# Design review of a nanobody against a YqcC family protein

The target is a YqcC family protein from Pseudomonadaceae, possibly a single domain of it. The site combines two loop stretches with hydrophobic and charged residues from neighbouring helices.

Target sequence: MAQALIDLERELRALQMWTVEPPDARRLASGEPFCVDTLDFEEWLQWVFVPRMSDLIAQRGLLPGAAQLAPMGEQAFVHLGRRQQPLLLLLARIDQLSRQLT

Starting nanobody (VHH): EVQLVESGGGVVQPGGSLRLSCAASGFSISDYAMSWVRQAPGKGPEWVSAIEPIFGDTYYADSVKGRFTISRDNSKNTLYLQMNSLRPEDTALYYCAKDRDFRRPRDYDISSQGTLVTVSS

Structure prediction before any mutation:
Amino acid sequence: MAQALIDLERELRALQMWTVEPPDARRLASGEPFCVDTLDFEEWLQWVFVPRMSDLIAQRGLLPGAAQLAPMGEQAFVHLGRRQQPLLLLLARIDQLSRQLT
Amino acid sequence: EVQLVESGGGVVQPGGSLRLSCAASGFSISDYAMSWVRQAPGKGPEWVSAIEPIFGDTYYADSVKGRFTISRDNSKNTLYLQMNSLRPEDTALYYCAKDRDFRRPRDYDISSQGTLVTVSS
């Protein structure tokens, strides 16, 4: 998992989807799953998923459930065309690895 | 085949409590966002609560915050709704739902019969 998170940051940077300023606290405190009403999916990946997974790995914790990031990426990244493929494969890999942490 | 079967409804006095159960088959509830939805007589569906699968975060409509608690037991493949401090306006047919699309808020199909909750004196 740790290597997959490093690869995710690298891929988001390559797609120019990695930002330096965090979303404001209101956007992060969304009343919807995955901040779907306040964050783009790549913003949720960078500012919510990666930090929380990194903390979980550092604490050797378990996930309450498996990730389904690949289906979300397929919808969110349609606009990238073929450039989305490395990112989608990586999200599918993360989904697979997440099952080992449950 | 995906099936959701709700139970635990009944008649209860105002201020009372009920626990609803939703037994899932054909999929694992640990893989999907799961919701409770209710429909009062003569009204459209109202979203009540959700639990997201990855981190187990919970979400509630303002009308039920502090009174209702969503939970799940992955070993029984079962979703729960603990309802406390029940009010007459909570009277509805309650359904559980599997979210189909995380990128569209509250994107679910209701295909089950639900369980009836009646809050009355």

All structures here, and all judgements of whether an edit helps, harms or maintains binding, are computed rather than measured. Numbering runs sequentially along each chain, without an antibody scheme. Edits are always to the binder, and each mutant is compared with the parent sequence, the best design at that point.

## The CDRs and the surfaces they meet

The first mutant combines S30->H with R103->K and is predicted to weaken binding. In the parent, binder S30 grazes the target's P64–A66 loop, while binder R103 hydrogen-bonds to the backbone of target L39 and rests against target F41. The mutant cannot be placed reliably, so neither edit can be singled out from this result.

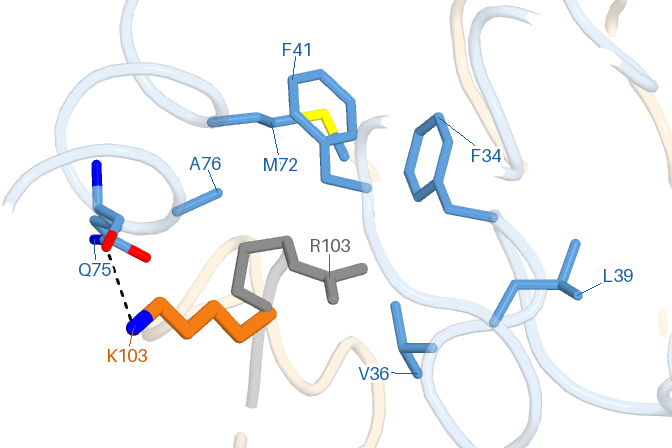
R103->K, with the old side chain gray, the new one orange, and target residues including L39 and F41 blue. Each close-up shows one of several predicted models, with close polar atoms joined by dashes; the text goes by what most predictions agree on, which may be fewer bonds.

With I54->L and F55->D, predicted affinity is far lower. Binder I54 normally touches target F34 and A67, and binder F55 sits among target F49, R52, M53 and L63. No dependable complex emerges. Putting a carboxylate in this largely hydrophobic patch is a likely cause, although the leucine may contribute.

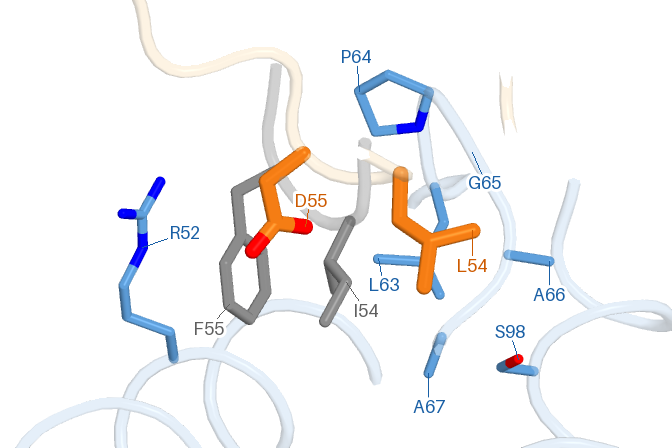
I54->L and F55->D laid onto the parent's pose, near target R52, L63 and A67.

R103->K alone is predicted to be tolerated, with no gain, so the parent sequence stays. Lysine gives up the contacts with target L39 and F41 and only brushes target Q75. Binder D31 also trades its backbone hydrogen bond to target Q68 for simple contact. The first mutant's loss therefore probably involves S30->H, alone or in combination.

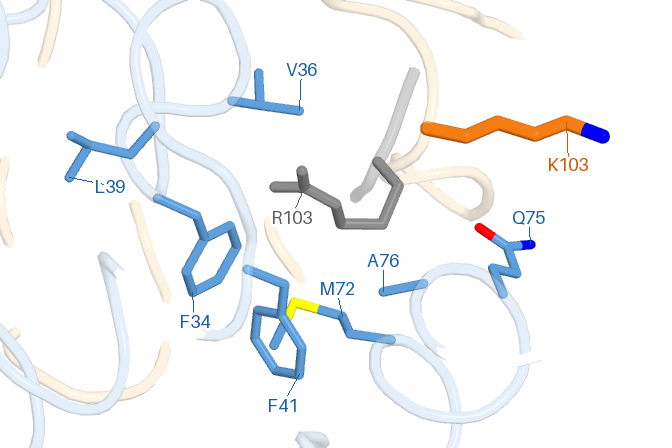
R103->K among target L39, F41, M72 and Q75.

P105->L leaves predicted affinity about the same and is not kept. The proline lies against target V36, whereas leucine meets target P33, so one small nonpolar contact seems to substitute for another.

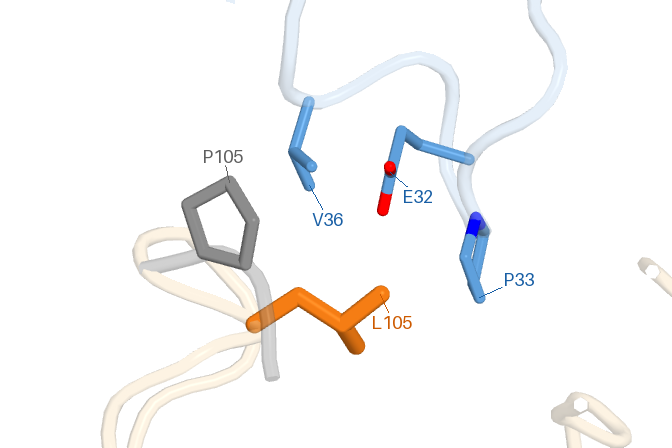
P105->L beside target E32, P33 and V36.

The pair G56->K and D57->Y is predicted to be severely damaging. Binder G56 lies just within reach of target P64, and binder D57 forms a salt bridge with target R52. The mutant's binding mode is uncertain, but removing an acid and adding a lysine near that arginine plausibly turns attraction into repulsion.

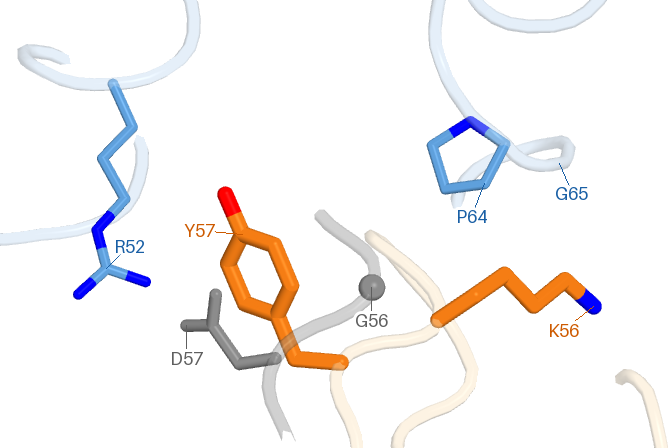
G56->K and D57->Y near target R52, P64 and G65.

G56->Y with P105->R is predicted to be roughly neutral, and neither edit carries forward. The tyrosine lies along target P64 and G65 and hydrogen-bonds to the P64 backbone. The arginine keeps contact with target V36, reaches target D37 and forms a salt bridge with target E32. However, binder R72 and N74 lose their hydrogen bonds to target P64, and the backbone bond to target G65 shifts from binder P53 to I54. Gains and losses appear to cancel.

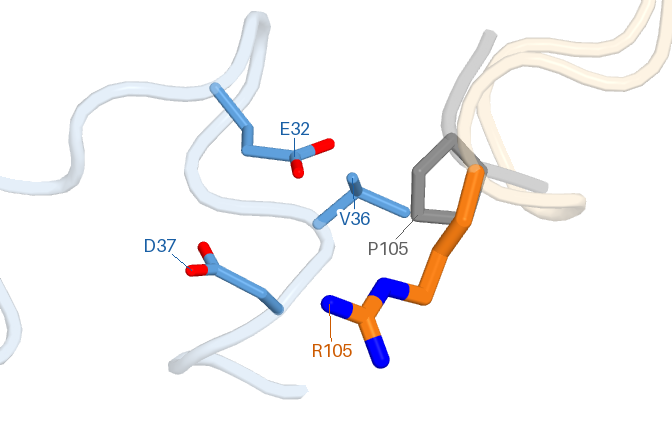
P105->R with target E32, V36 and D37.

## CDR2 and CDR3 along the target loops

P53->N is predicted to strengthen binding, and this mutant becomes the parent sequence. Asparagine retains the backbone-to-backbone hydrogen bond with target G65 and adds a bond to the backbone of target A66. The proline's contact with target F34 disappears, as does the hydrogen bond from binder D31 to target Q68. An amide can pair with exposed loop backbone in a way a proline ring cannot, which may outweigh those losses.

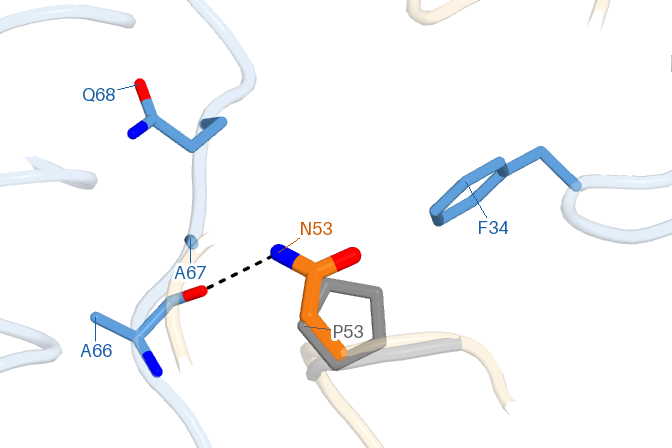
P53->N near target F34, A66, A67 and Q68.

On this parent, the modelled interface deteriorates with Y59->Q and R103->I. Binder Y59 spans target G31, E32 and P33, whereas glutamine reaches only G31. Isoleucine touches target Q75 in place of L39 and F41, and its side chain cannot hydrogen-bond. Either loss could account for the decline.

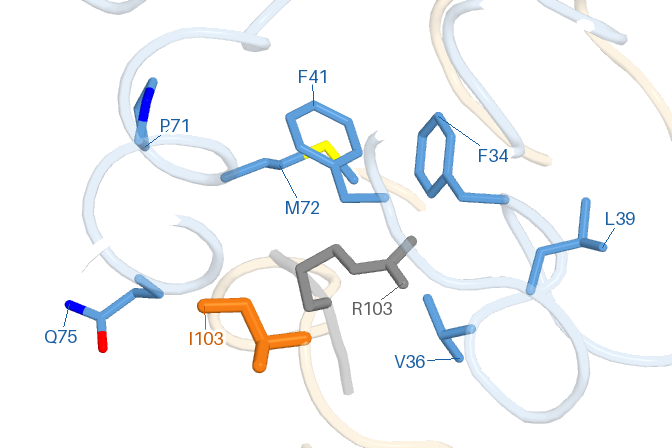
R103->I among target L39, F41, M72 and Q75.

E52->D together with R106->L lowers predicted affinity. Both acids at binder position 52 contact target F34, but leucine loses the arginine's salt bridge to target E32 and finds no lasting partner. Hydrogen bonds from binder S30 to target A66 and from binder R72 to target P64 also go. The missing charge pair is a reasonable suspect, though it is not tested alone.

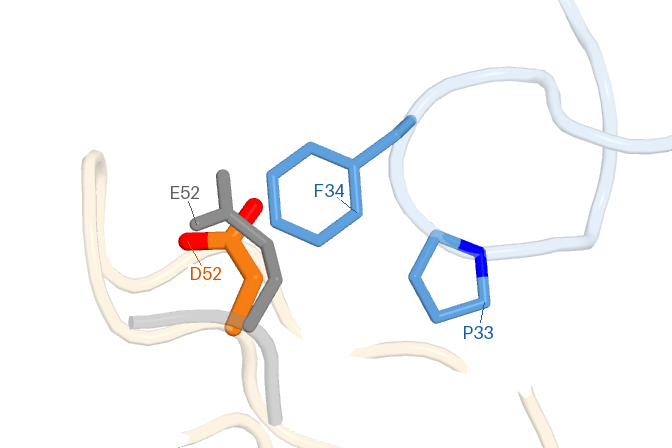
E52->D beside target P33 and F34.

The mutant carrying F55->L and F102->Y is predicted to weaken binding. Leucine keeps target F49 and R52 and picks up W44, but lets go of M53 and L63. Tyrosine keeps target M72, hydrogen-bonds to its backbone, and adds target F34 and V36. Binder I54 gains hydrophobic partners too, yet binder S30 and N53 lose their hydrogen bonds to the target's G65–A66 backbone. The extra packing apparently fails to repay that disruption.

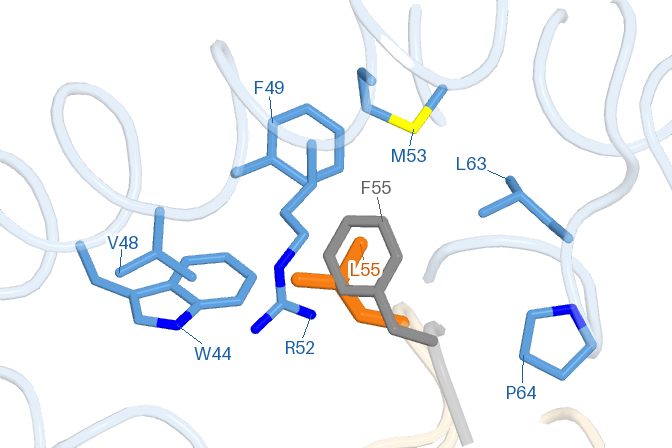
F55->L among target W44, F49, R52, M53 and L63.

E52->T plus Y59->G is predicted to be damaging. Threonine retains target F34 and adds P33, but glycine hardly reaches the target's G31–P33 stretch that the tyrosine covered. Contacts shift elsewhere: binder W47 meets target P33, for example, while binder F102 and P105 leave target M72 and V36. Removing the ring may unsettle this flank, although the threonine's share is unknown.

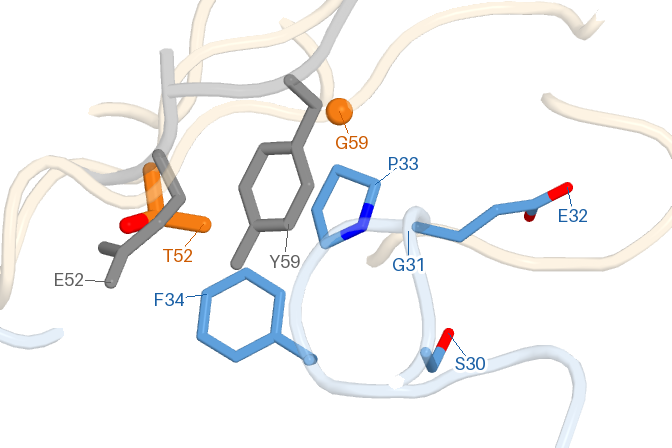
Y59->G and E52->T along target S30 to F34.

Predicted affinity drops sharply with N53->L and Y59->A, and the model gives no trustworthy placement. Leucine lacks the amide that presumably bonds to target A66, and alanine is probably too short to cover target G31–P33. The mutant may thus loosen its hold on both target loops at once.

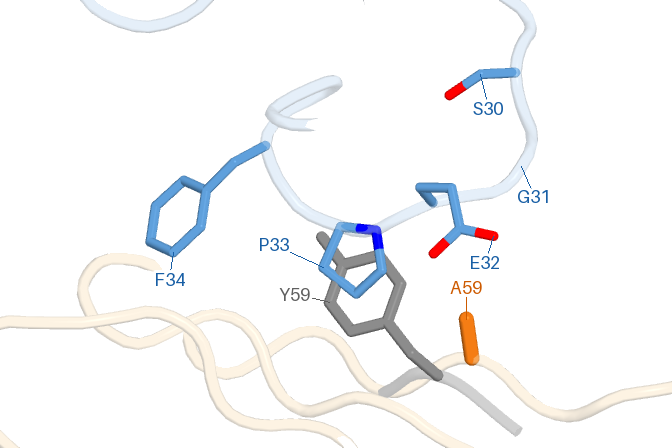
Y59->A beside target G31, E32 and P33.

N53->G with R103->F is predicted to weaken binding. Glycine only skims target P64–A66, and binder I54 takes over the backbone bond to target G65 while exchanging target F34 for F49 and L63. Phenylalanine lies against target V36 without the arginine's bond to target L39. Both edits remove polar side chains that can pair with target backbone, which may explain the result.

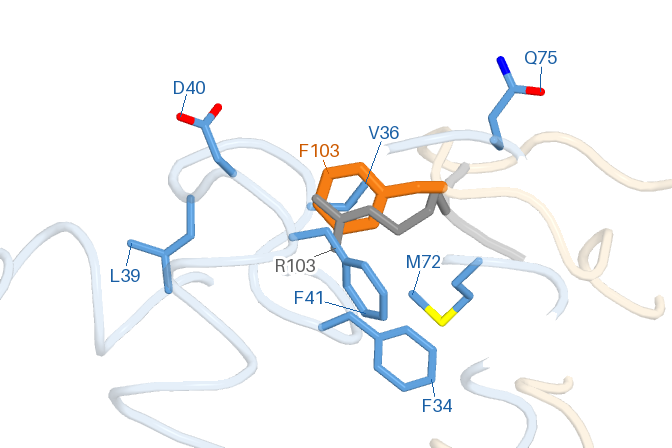
R103->F near target V36, L39 and F41.

I54->S and F55->R together are predicted to be highly damaging. The parent's contacts here, with target F34, F49, M53 and L63 among others, are mostly nonpolar, and the mutant has no reliable bound structure. Serine offers little hydrophobic surface, and arginine would bring positive charge beside target R52. Given the earlier aspartate mutant, the patch seems ill suited to either charge, though both mutants also alter binder I54.

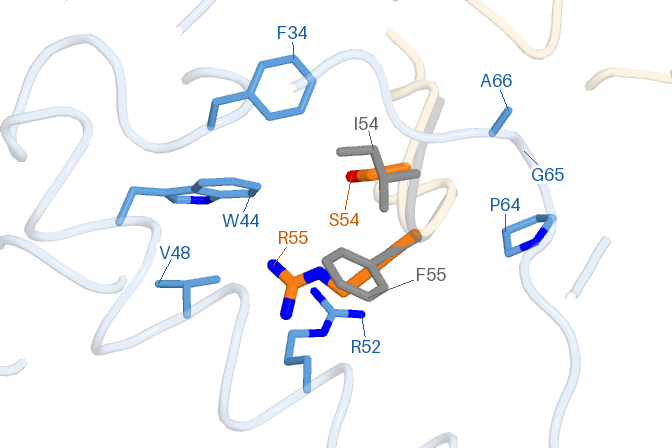
I54->S and F55->R laid onto the parent's pose, near target F34, W44 and R52.

## The rim and the hydrophobic patch

S28->T with D101->N is predicted to be strongly advantageous, and both edits enter the parent sequence. Binder position 28 has no persistent target contact as either residue. Binder D101 hydrogen-bonds to target Q75, whereas asparagine rests against target Q68. A neutral amide may cost less to bury than a carboxylate, but the contacts do not explain so large a gain, and neither edit is isolated.

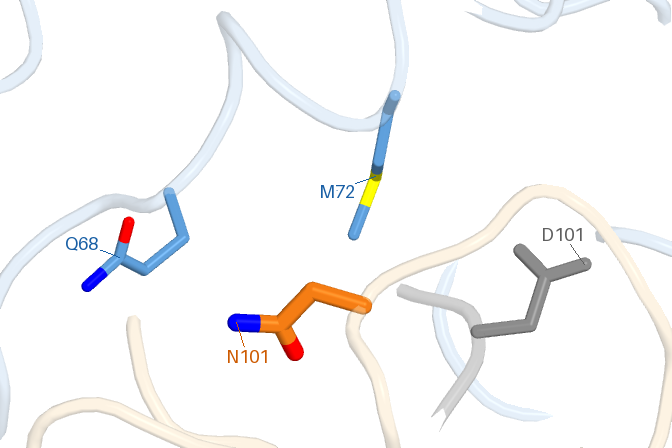
D101->N near target Q68 and M72, with the old binder laid onto the new pose.

With R100->K, predicted affinity is lower. Neither side chain holds a steady contact with the target, so the interface offers no direct explanation. Arginine may instead help to shape CDR3.

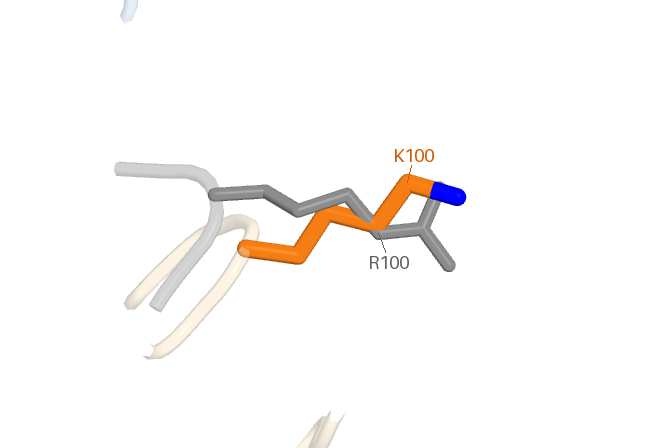
R100->K, with no target residue close enough to be drawn.

F55->M is predicted to weaken binding greatly. The phenylalanine sits against target F49, R52, M53 and L63, while the methionine mutant cannot be positioned with confidence. Since methionine is also hydrophobic, this single edit suggests that the patch needs the shape and rigidity of the ring as well as its nonpolar surface.

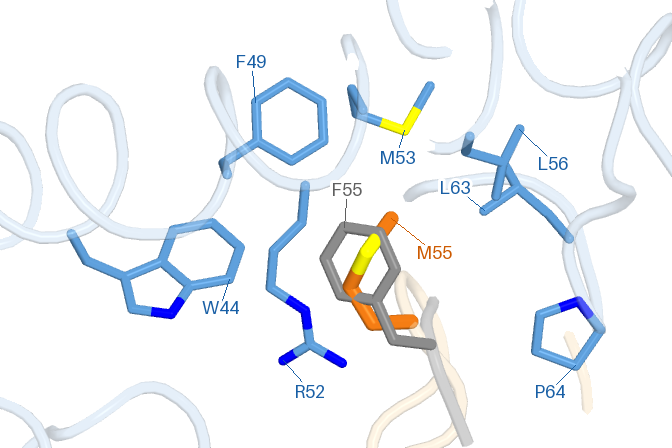
F55->M among target F49, R52, M53 and L63.

## The whole interface

The best design overall carries S28->T, P53->N and D101->N. Its predicted affinity is far higher than the starting nanobody's, and its interface is modelled with confidence.

Final sequence: EVQLVESGGGVVQPGGSLRLSCAASGFTISDYAMSWVRQAPGKGPEWVSAIENIFGDTYYADSVKGRFTISRDNSKNTLYLQMNSLRPEDTALYYCAKDRNFRRPRDYDISSQGTLVTVSS

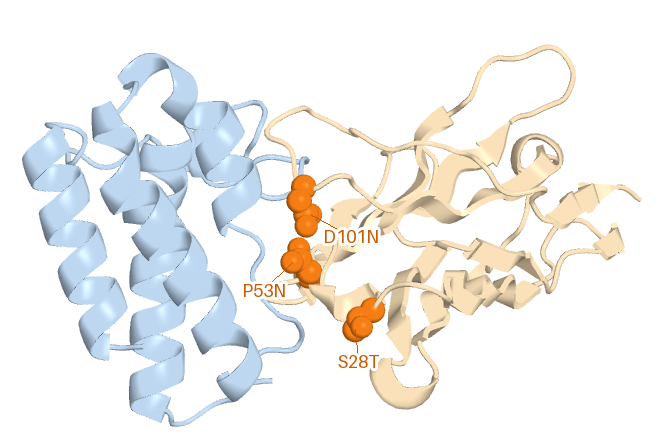
The final complex, with the target pale blue, the binder pale orange and side chains that differ from the start as orange spheres.

The predictions favor a hydrophobic CDR2 tip, with binder F55 against target F49, M53 and L63, and binder I54 against target F34 and A67. Beside it, they favor hydrogen bonds to the target's P64–A66 backbone, made by an amide at binder position 53 and by binder S30, R72 and N74. Paired edits suggest keeping a small residue at binder position 30, an aromatic ring at 59, an acid at 57 facing target R52, and arginine at 106 facing target E32. Binder T28 and N101 are best retained together. The salt bridge from binder D31 to target R99 is untested.

There is some predicted freedom at binder position 105, and at 103 for lysine, although both mutants with a hydrophobic residue at 103 fare worse. The predictions argue against replacing binder F55, even with methionine, against shortening binder Y59 or swapping binder R100 for lysine, and against gaining packing at the expense of hydrogen bonds to the target's loop backbone.